Reading a minibinder interface on a bacterial PIN domain protein

A phenylalanine on one of the target's helices is the landmark of this site, with a cluster of hydrophobic binder side chains gathered around it. The target is a bacterial PIN domain-containing protein, and the binder is a 73-residue minibinder. All the structures and binding effects described here come from computational prediction, and none from a bench experiment.

Target sequence: MCSLQRPLDTKTQIRVAVEAEAILNVISLWEAGQFELVSSQALMFEAEQITPSPRKAYILEALSKADLFLQPNKQIEEQAQVFVNSGIKPLDALHLAFSVEAEANYFCTCDDRFLRRAKEVDTLQTKVVSPLELITELSQ

Starting binder: MSLIINEPGGGISRRRRRRLAREYRPAAREYRELLRLYNSPEYEREKRRLFRKYLGSFFESQGIDFDEFFRNN

Predicted starting complex, target first:
């Protein structure tokens, strides 16, 4: 943990650090050719909110170079509304709808609450996974 | 933060992938151009313009004021 970062409570700092490392590890596997990455407007928006750092710049550049880059359309927004109606927050619902529209194999999130809710809705061909579950899936 | 993943050689059909890539290629170029402005004074204005262009409709449909939401982030 960087000494220049202000302390949050210990549990929050550990969670943020673990989530950041998980995302960076997944991006590293993508750069190594282990899978294809799909980016989107919603993902760029979320990444822009990361605290400015070389890590943020790396993530933004990786997302801009993803194998497929999606933008919202009517079908995606309609699917997102279905997820919102099921109790998923609007931006999260948009993320998930992008994965369904792309017919993605996996939707990977390290947000436990979102992961739990997303596993309870119909995501068609897209399997909702944690980073650990993703690694397990890709090792098969 | 969430990532969308496809297996190599698997996932969506090649026909659908090509159609999606063609349809969305202009947006991808706009974001790469935005990132070239990253350390410039124009970055914040262009960032807000692009996010409004692509996300504004959905935010409005959810009753979310884009300008207020963006100010809080």
């Amino acid at each position: 943990m960087c000494s220049l970062q202000r302390p949050l409570d210990t549990k929050t700092q550990i969670r943020v650090a673990v989530e950041a490392e998980a995302i960076l590890n997944v991006i590293s596997l993508w750069e190594a050719g282990q899978f294809e990455l799909v980016s989107s407007q919603a993902l760029m928006f979320e990444a822009e909110q990361i605290t400015p750092s070389p890590r943020k710049a790396y993530i933004l550049e990786a997302l801009s170079k993803a194998d497929l880059f999606l933008q919202p359309n009517k079908q995606i927004e309609e699917q997102a509304q279905v997820f919102v109606n099921s109790g998923i927050k609007p931006l999260d619902a948009l993320h998930l709808a992008f994965s369904v529209e792309a017919e993605a194999n996996y939707f990977c999130t390290c947000d436990d609450r979102f992961l739990r809710r997303a596993k309870e809705v119909d995501t068609l061909q897209t399997k909702v996974v944690s980073p650990l579950e993703l690694i397990t899936e890709l090792s098969q | 933060m969430s990532l969308i993943i496809n297996e190599p050689g698997g996932g969506i059909s090649r026909r659908r992938r090509r159609r999606l890539a063609r349809e969305y290629r202009p947006a991808a170029r706009e974001y790469r151009e935005l990132l070239r402005l990253y350390n410039s004074p124009e970055y914040e204005r262009e960032k807000r313009r692009l996010f409004r262009k692509y996300l504004g409709s959905f935010f409005e449909s959810q009753g979310i004021d884009f300008d207020e939401f963006f100010r809080n982030n």

The landmark is target Phe45, touched by the binder's second and third helices. The binder's first helix runs past target Phe69, Leu70 and Gln71, while its N-terminal strand pairs with the target strands around Val38 and Tyr106. Each trial is compared with the working design, meaning the best so far, and substitutions are carried forward only when they improve on it.

Trial 1, M1H+N6Y, ranks about the same as the start. At the binder's tip, His1 gives up methionine's packing against target Leu43, Glu46 and Ile59 and makes backbone hydrogen bonds to target Thr109 and Cys110. In the strand, Tyr6 covers more surface, including target Val38, but loses asparagine's bond to the backbone of target Asn105. The gains and losses may cancel.

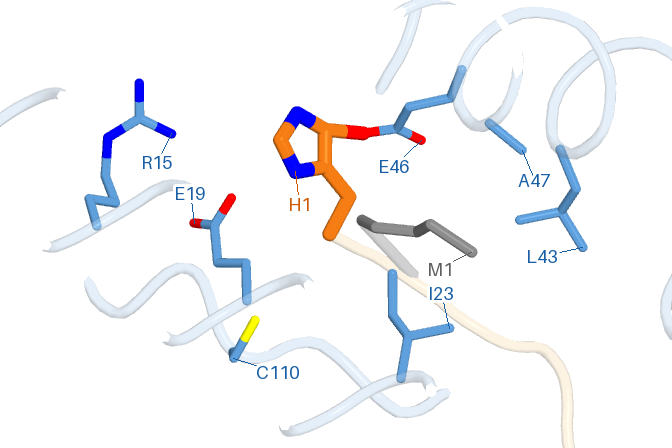
M1H near target Leu43, Glu46 and Cys110, with the old side chain in gray, the new one in orange and target residues in blue. Dashes in these pictures mark polar contacts in a single prediction; the text goes by what most predictions agree on, which may be fewer bonds.

Trial 2 makes N6D alone, and predicted binding hardly changes. Binder Asp6 adds a hydrogen bond to target Asn105, but leaves target Ala104 and brings a negative charge close to target Glu36. Repulsion plausibly offsets the extra bond.

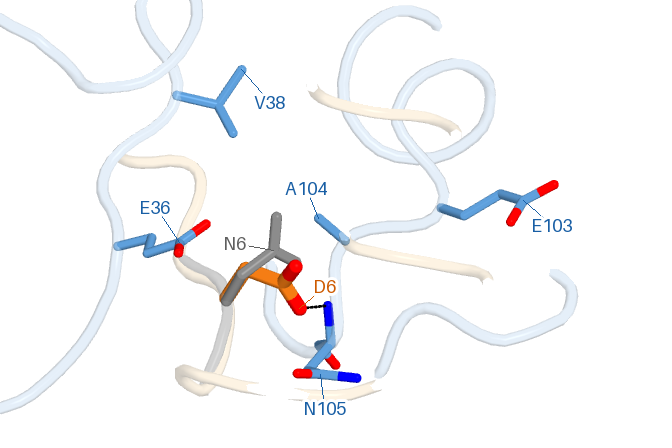
N6D among target Glu36, Ala104 and Asn105.

Trial 3, Y24N, is predicted to bind far more tightly. In the binder's first helix, Tyr24 lies against target Leu70 and Gln71 and hydrogen bonds to target Asn73. Asn24 keeps that packing, adds target Phe69 and bonds to the backbone of target Gln71 instead. A short amide seems well suited to this close approach to the target's main chain. Y24N enters the working design.

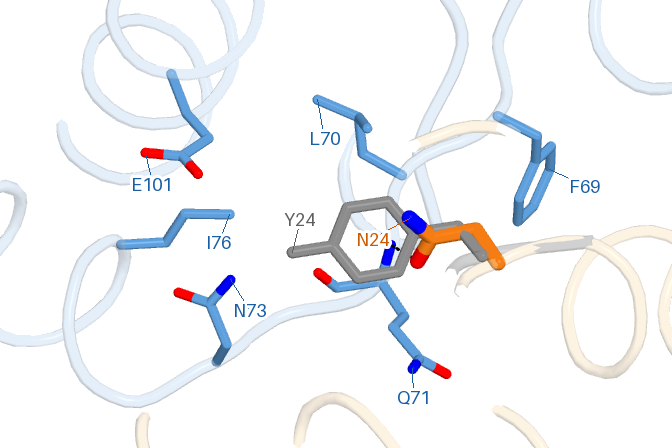
Y24N beside target Phe69, Leu70, Gln71 and Asn73.

In trial 4, L3Q+L55I ranks far worse. Binder Gln3 keeps its backbone pairing with target Cys108 but loses leucine's grip on target Ile23 and Val26. In the second helix, Ile55 stays on target Gln41 and Phe45 while trading Ala42 for Leu94. Putting a polar amide at a greasy spot looks like the larger cost, though the substitutions are not separated.

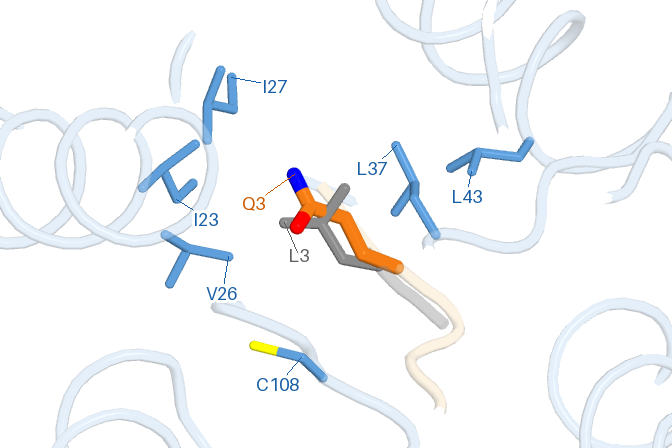
L3Q with target Ile23, Val26 and Cys108.

Trial 5 tries L3M+I4Y, which leaves predicted binding essentially unchanged. Binder Met3 retains the contacts with target Ile23 and Val26, consistent with a need for hydrophobic character there. Binder Tyr4 stays against target Val38, Phe98 and Phe107 and hydrogen bonds to target Ser40 and His95. The site apparently has room for a ring, but the pair brings no net benefit.

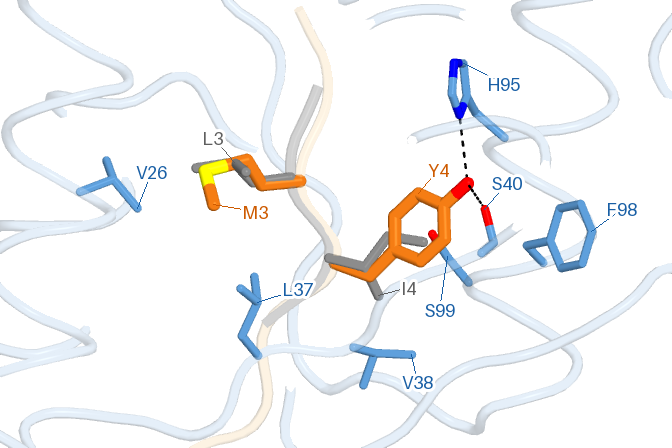
L3M+I4Y amid target Val26, Val38, Ser40, His95 and Phe98.

With R16L+F51R, trial 6 is expected to be a weaker binder. Leu16, in the binder's first helix, touches target Glu103 but cannot replace arginine's salt bridges to target Glu101 and Glu103. Arg51, in the second helix, touches only target Phe45, whereas phenylalanine also covers target Met44 and Glu48. Either the lost charge pairing or the lost packing could be responsible.

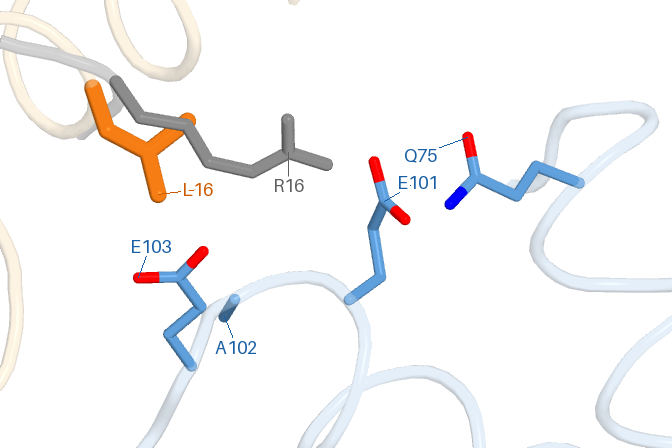
R16L facing target Glu101 and Glu103.

Trial 7, R17M+N24Y, is predicted to diminish binding. Binder Met17 replaces a salt bridge to target Glu36 with packing against that residue and target Leu68. Returning tyrosine to binder position 24 removes the bond to the target Gln71 backbone. Given trial 3, that reversal is the likely cause, and methionine's own effect stays unclear.

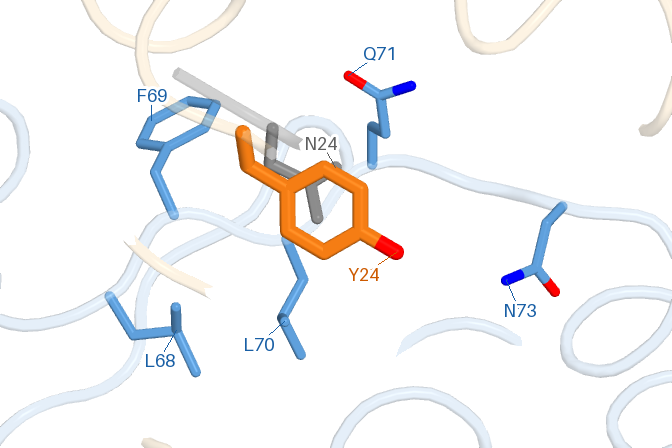
N24Y alongside target Phe69, Leu70 and Gln71.

Trial 8 combines N6D+F69L and ranks worse. Binder Asp6 again sits near the like charge of target Glu36. In the binder's third helix, Leu69 still meets target Phe45 but no longer reaches target Gln49. N6D is neutral on the starting background, so the drop could reflect F69L, the combination or the changed background.

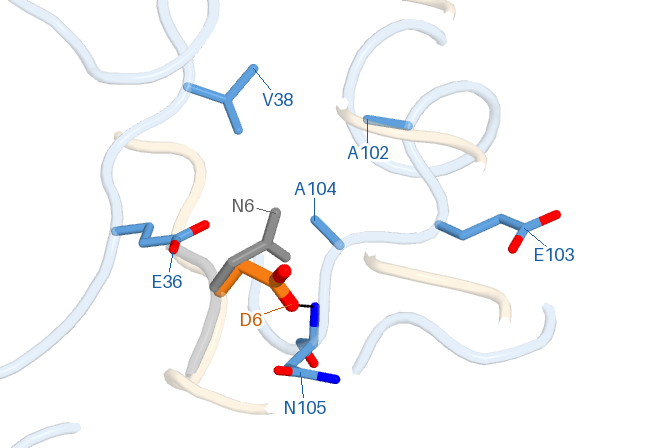
N6D with target Glu36, Val38 and Asn105.

Q62I, alone in trial 9, is predicted to bind more weakly. At the end of the binder's second helix, Gln62 hydrogen bonds to target Gln81 and rests against target Val84 and Pro90. Ile62 touches target Gln81 and Pro90, without the bond or the Val84 contact, and binder Phe59 slips off target Phe45. One reading is that the branched side chain fits awkwardly and disturbs its neighbors.

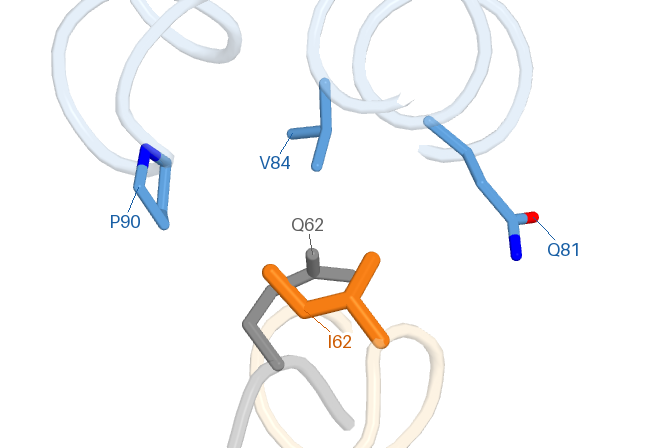
Q62I near target Gln81, Val84 and Pro90.

Trial 10 tests F51N, and the result ranks worse. Binder Asn51 keeps target Phe45 but loses Met44 and Glu48, and the nearby salt bridge from binder Lys47 to target Glu48 also disappears. Together with the arginine in trial 6, this suggests that a broad nonpolar ring spans this target helix better than a polar side chain does.

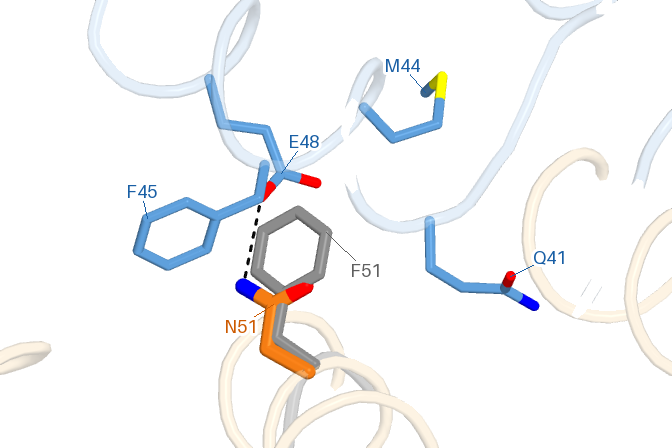
F51N against target Met44, Phe45 and Glu48.

Trial 11, R32F+F58N, is expected to be a far weaker binder. No reliable bound arrangement emerges, so there are no new contacts to read. In the working design, binder Arg32 touches target Ser64, while binder Phe58 nestles among target Glu77, Ala80, Pro90 and Leu94. Removing the ring from that largely hydrophobic pocket is a plausible cause, but R32F may contribute.

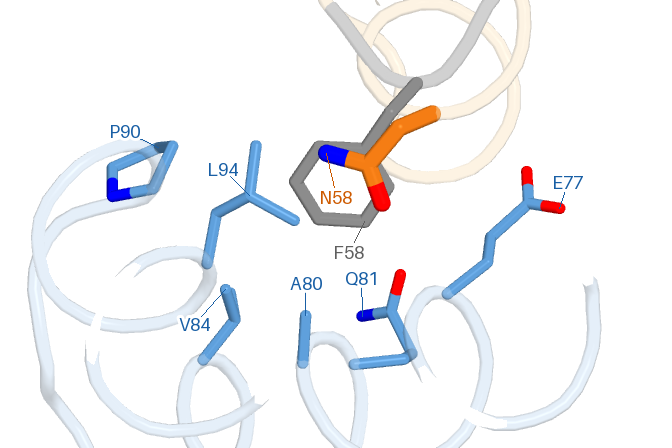
F58N with target Glu77, Ala80, Pro90 and Leu94.

In trial 12, Y31Q+Q62A ranks level with the working design. Gln31, in the binder's first helix, keeps tyrosine's contacts with target Met44 and Phe69. Binder Ala62 retains only target Pro90. The bond to target Gln81 thus looks dispensable, at least in this pairing, which supports shape as isoleucine's problem in trial 9.

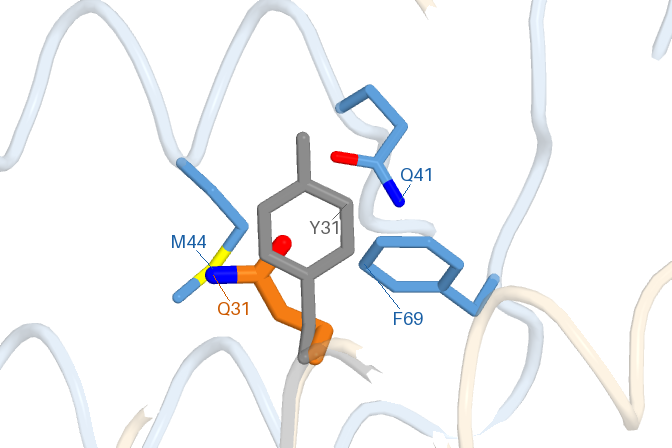
Y31Q beside target Gln41, Met44 and Phe69.

Trial 13 brings A28E+F69L, with no real shift in predicted binding. Binder Glu28 leans on target Phe69 as alanine does, and binder Leu69 again holds target Phe45 while losing Gln49. Since F69L is tolerated here, that lost contact alone does not readily explain trial 8.

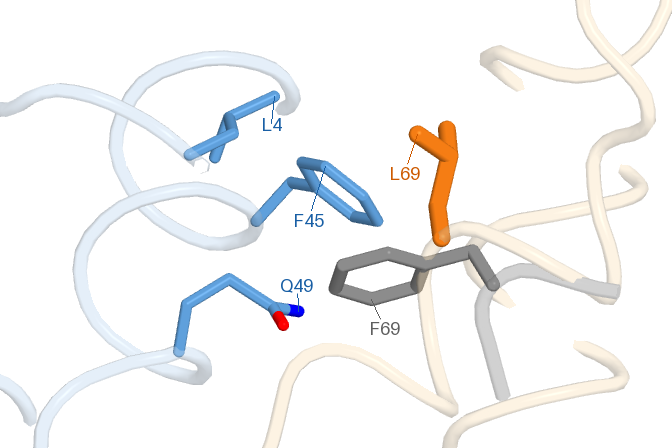
Binder F69L near target Phe45 and Gln49.

N6H+F58K, in trial 14, is predicted to diminish binding greatly. Binder His6 preserves the strand pairing and bonds to the backbone of target Glu103 in place of Asn105. Binder Lys58 gains a salt bridge to target Glu77 but loses target Ala80 and Pro90. Both trials that remove Phe58 fare very badly, so the ring probably matters more than a new charge pair, although neither isolates it.

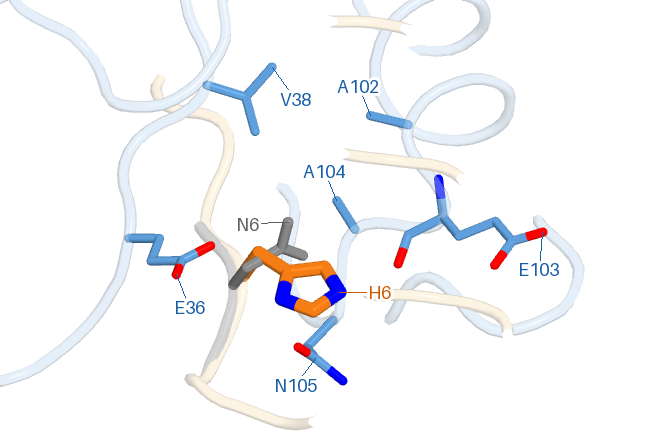
N6H among target Glu36, Glu103 and Ala104.

Trial 15, E7H+N24I, ranks far worse. In the loop after the binder's strand, His7 still lies against target Asn105 and Tyr106 but lacks glutamate's hydrogen bond to Tyr106. Binder Ile24 adds contact with target Leu68, yet its side chain cannot bond to the target Gln71 backbone. As with tyrosine, hydrophobic bulk seems a poor replacement for that bond, though E7H may share the blame.

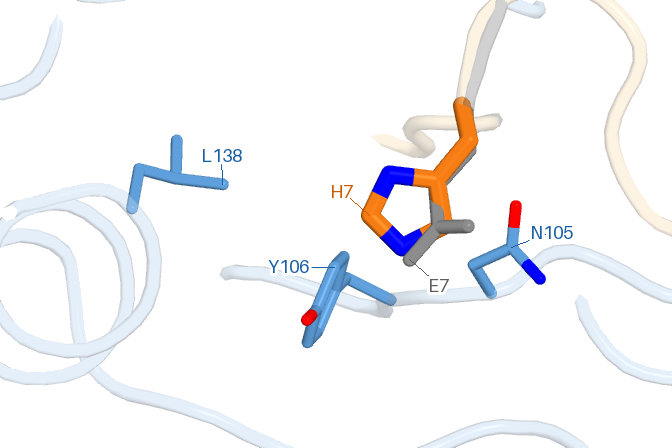
E7H next to target Asn105, Tyr106 and Leu138.

Trial 16, N6L+R17K, is predicted to boost binding. Binder Leu6 keeps the backbone pairing with target Glu36 and, despite losing the bond to target Asn105, packs against target Glu36 and Val38 as well as Ala104. Binder Lys17 preserves the salt bridge to target Glu36. Leucine's packing is a tempting explanation, but Tyr6 reaches the same residues without a gain in trial 1, so precise fit or the lysine may matter. Both substitutions join Y24N in the working design.

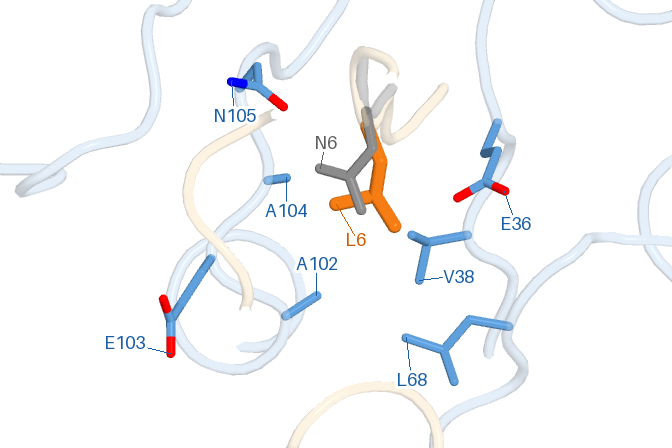
N6L with target Glu36, Val38 and Ala104.

With A28V, trial 17 is expected to bind about as well as the working design. Binder Val28 meets target Phe69 just as alanine does, with small gains and losses among its neighbors. Alanine, glutamate and valine all appear acceptable here.

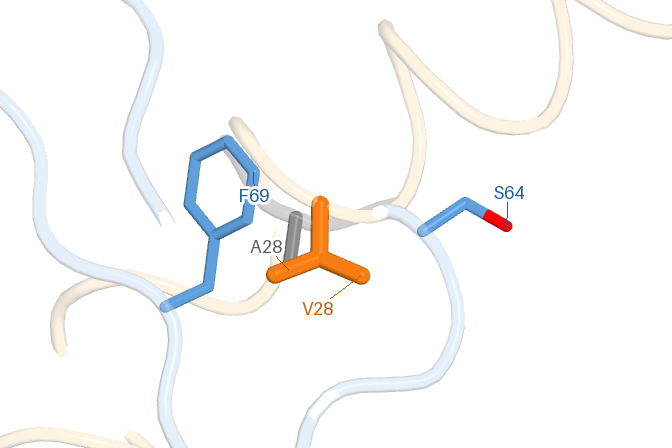
A28V near target Ser64 and Phe69.

Trial 18, Y31Q+F70Q, is expected to be a stronger binder. Binder Gln31 keeps target Met44 and Phe69 while dropping Gln41, and Gln70, in the third helix, still touches target Phe45. Around them, binder Leu35 gains target Met44, binder Phe51 gains target Gln41, and binder Phe59 moves from target Phe45 to Pro90. The glutamines' own contacts do not explain the gain, though removing the rings may let the helices settle. Neither is tested alone, and both are kept.

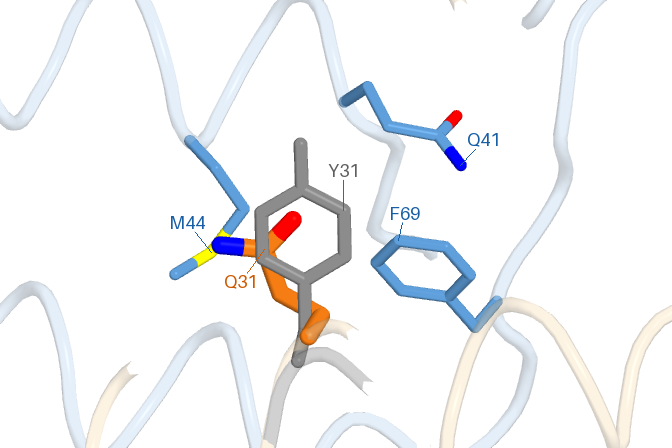
Y31Q among target Gln41, Met44 and Phe69.

The best design overall carries N6L+R17K+Y24N+Y31Q+F70Q. It ranks far better than the start, and its interface is predicted with confidence.

Final binder: MSLIILEPGGGISRRRKRRLARENRPAAREQRELLRLYNSPEYEREKRRLFRKYLGSFFESQGIDFDEFQRNN

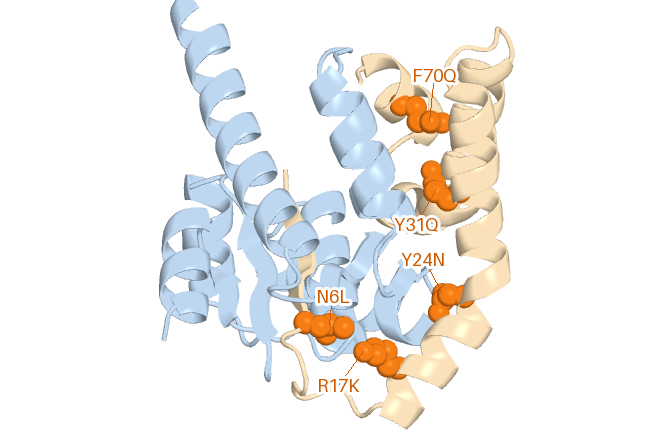
The whole final complex, with the target in pale blue, the binder in pale orange and the side chains that differ from the start as orange spheres.

For this target, the predictions favor a binder strand that pairs through its backbone and presents hydrophobic side chains. That means leucine or methionine at position 3 for target Ile23 and Val26, and isoleucine or tyrosine at 4. Leucine at 6 does best in company with lysine at 17, and positive charges at binder positions 16 and 17 complement target Glu101, Glu103 and Glu36.

Along the binder's helices, the clearest preference is asparagine at 24, within bonding reach of the target Gln71 backbone. The predictions also favor keeping binder Phe51 over target Met44 and Phe45 and, on the evidence of paired substitutions, binder Phe58 against target Ala80, Pro90 and Leu94. Glutamines serve well together at binder positions 31 and 70, and position 28 is permissive. The choices to avoid, as modelled, are polar or charged residues at binder positions 3, 51 and 58, bulky hydrophobic ones at 24, and isoleucine at 62.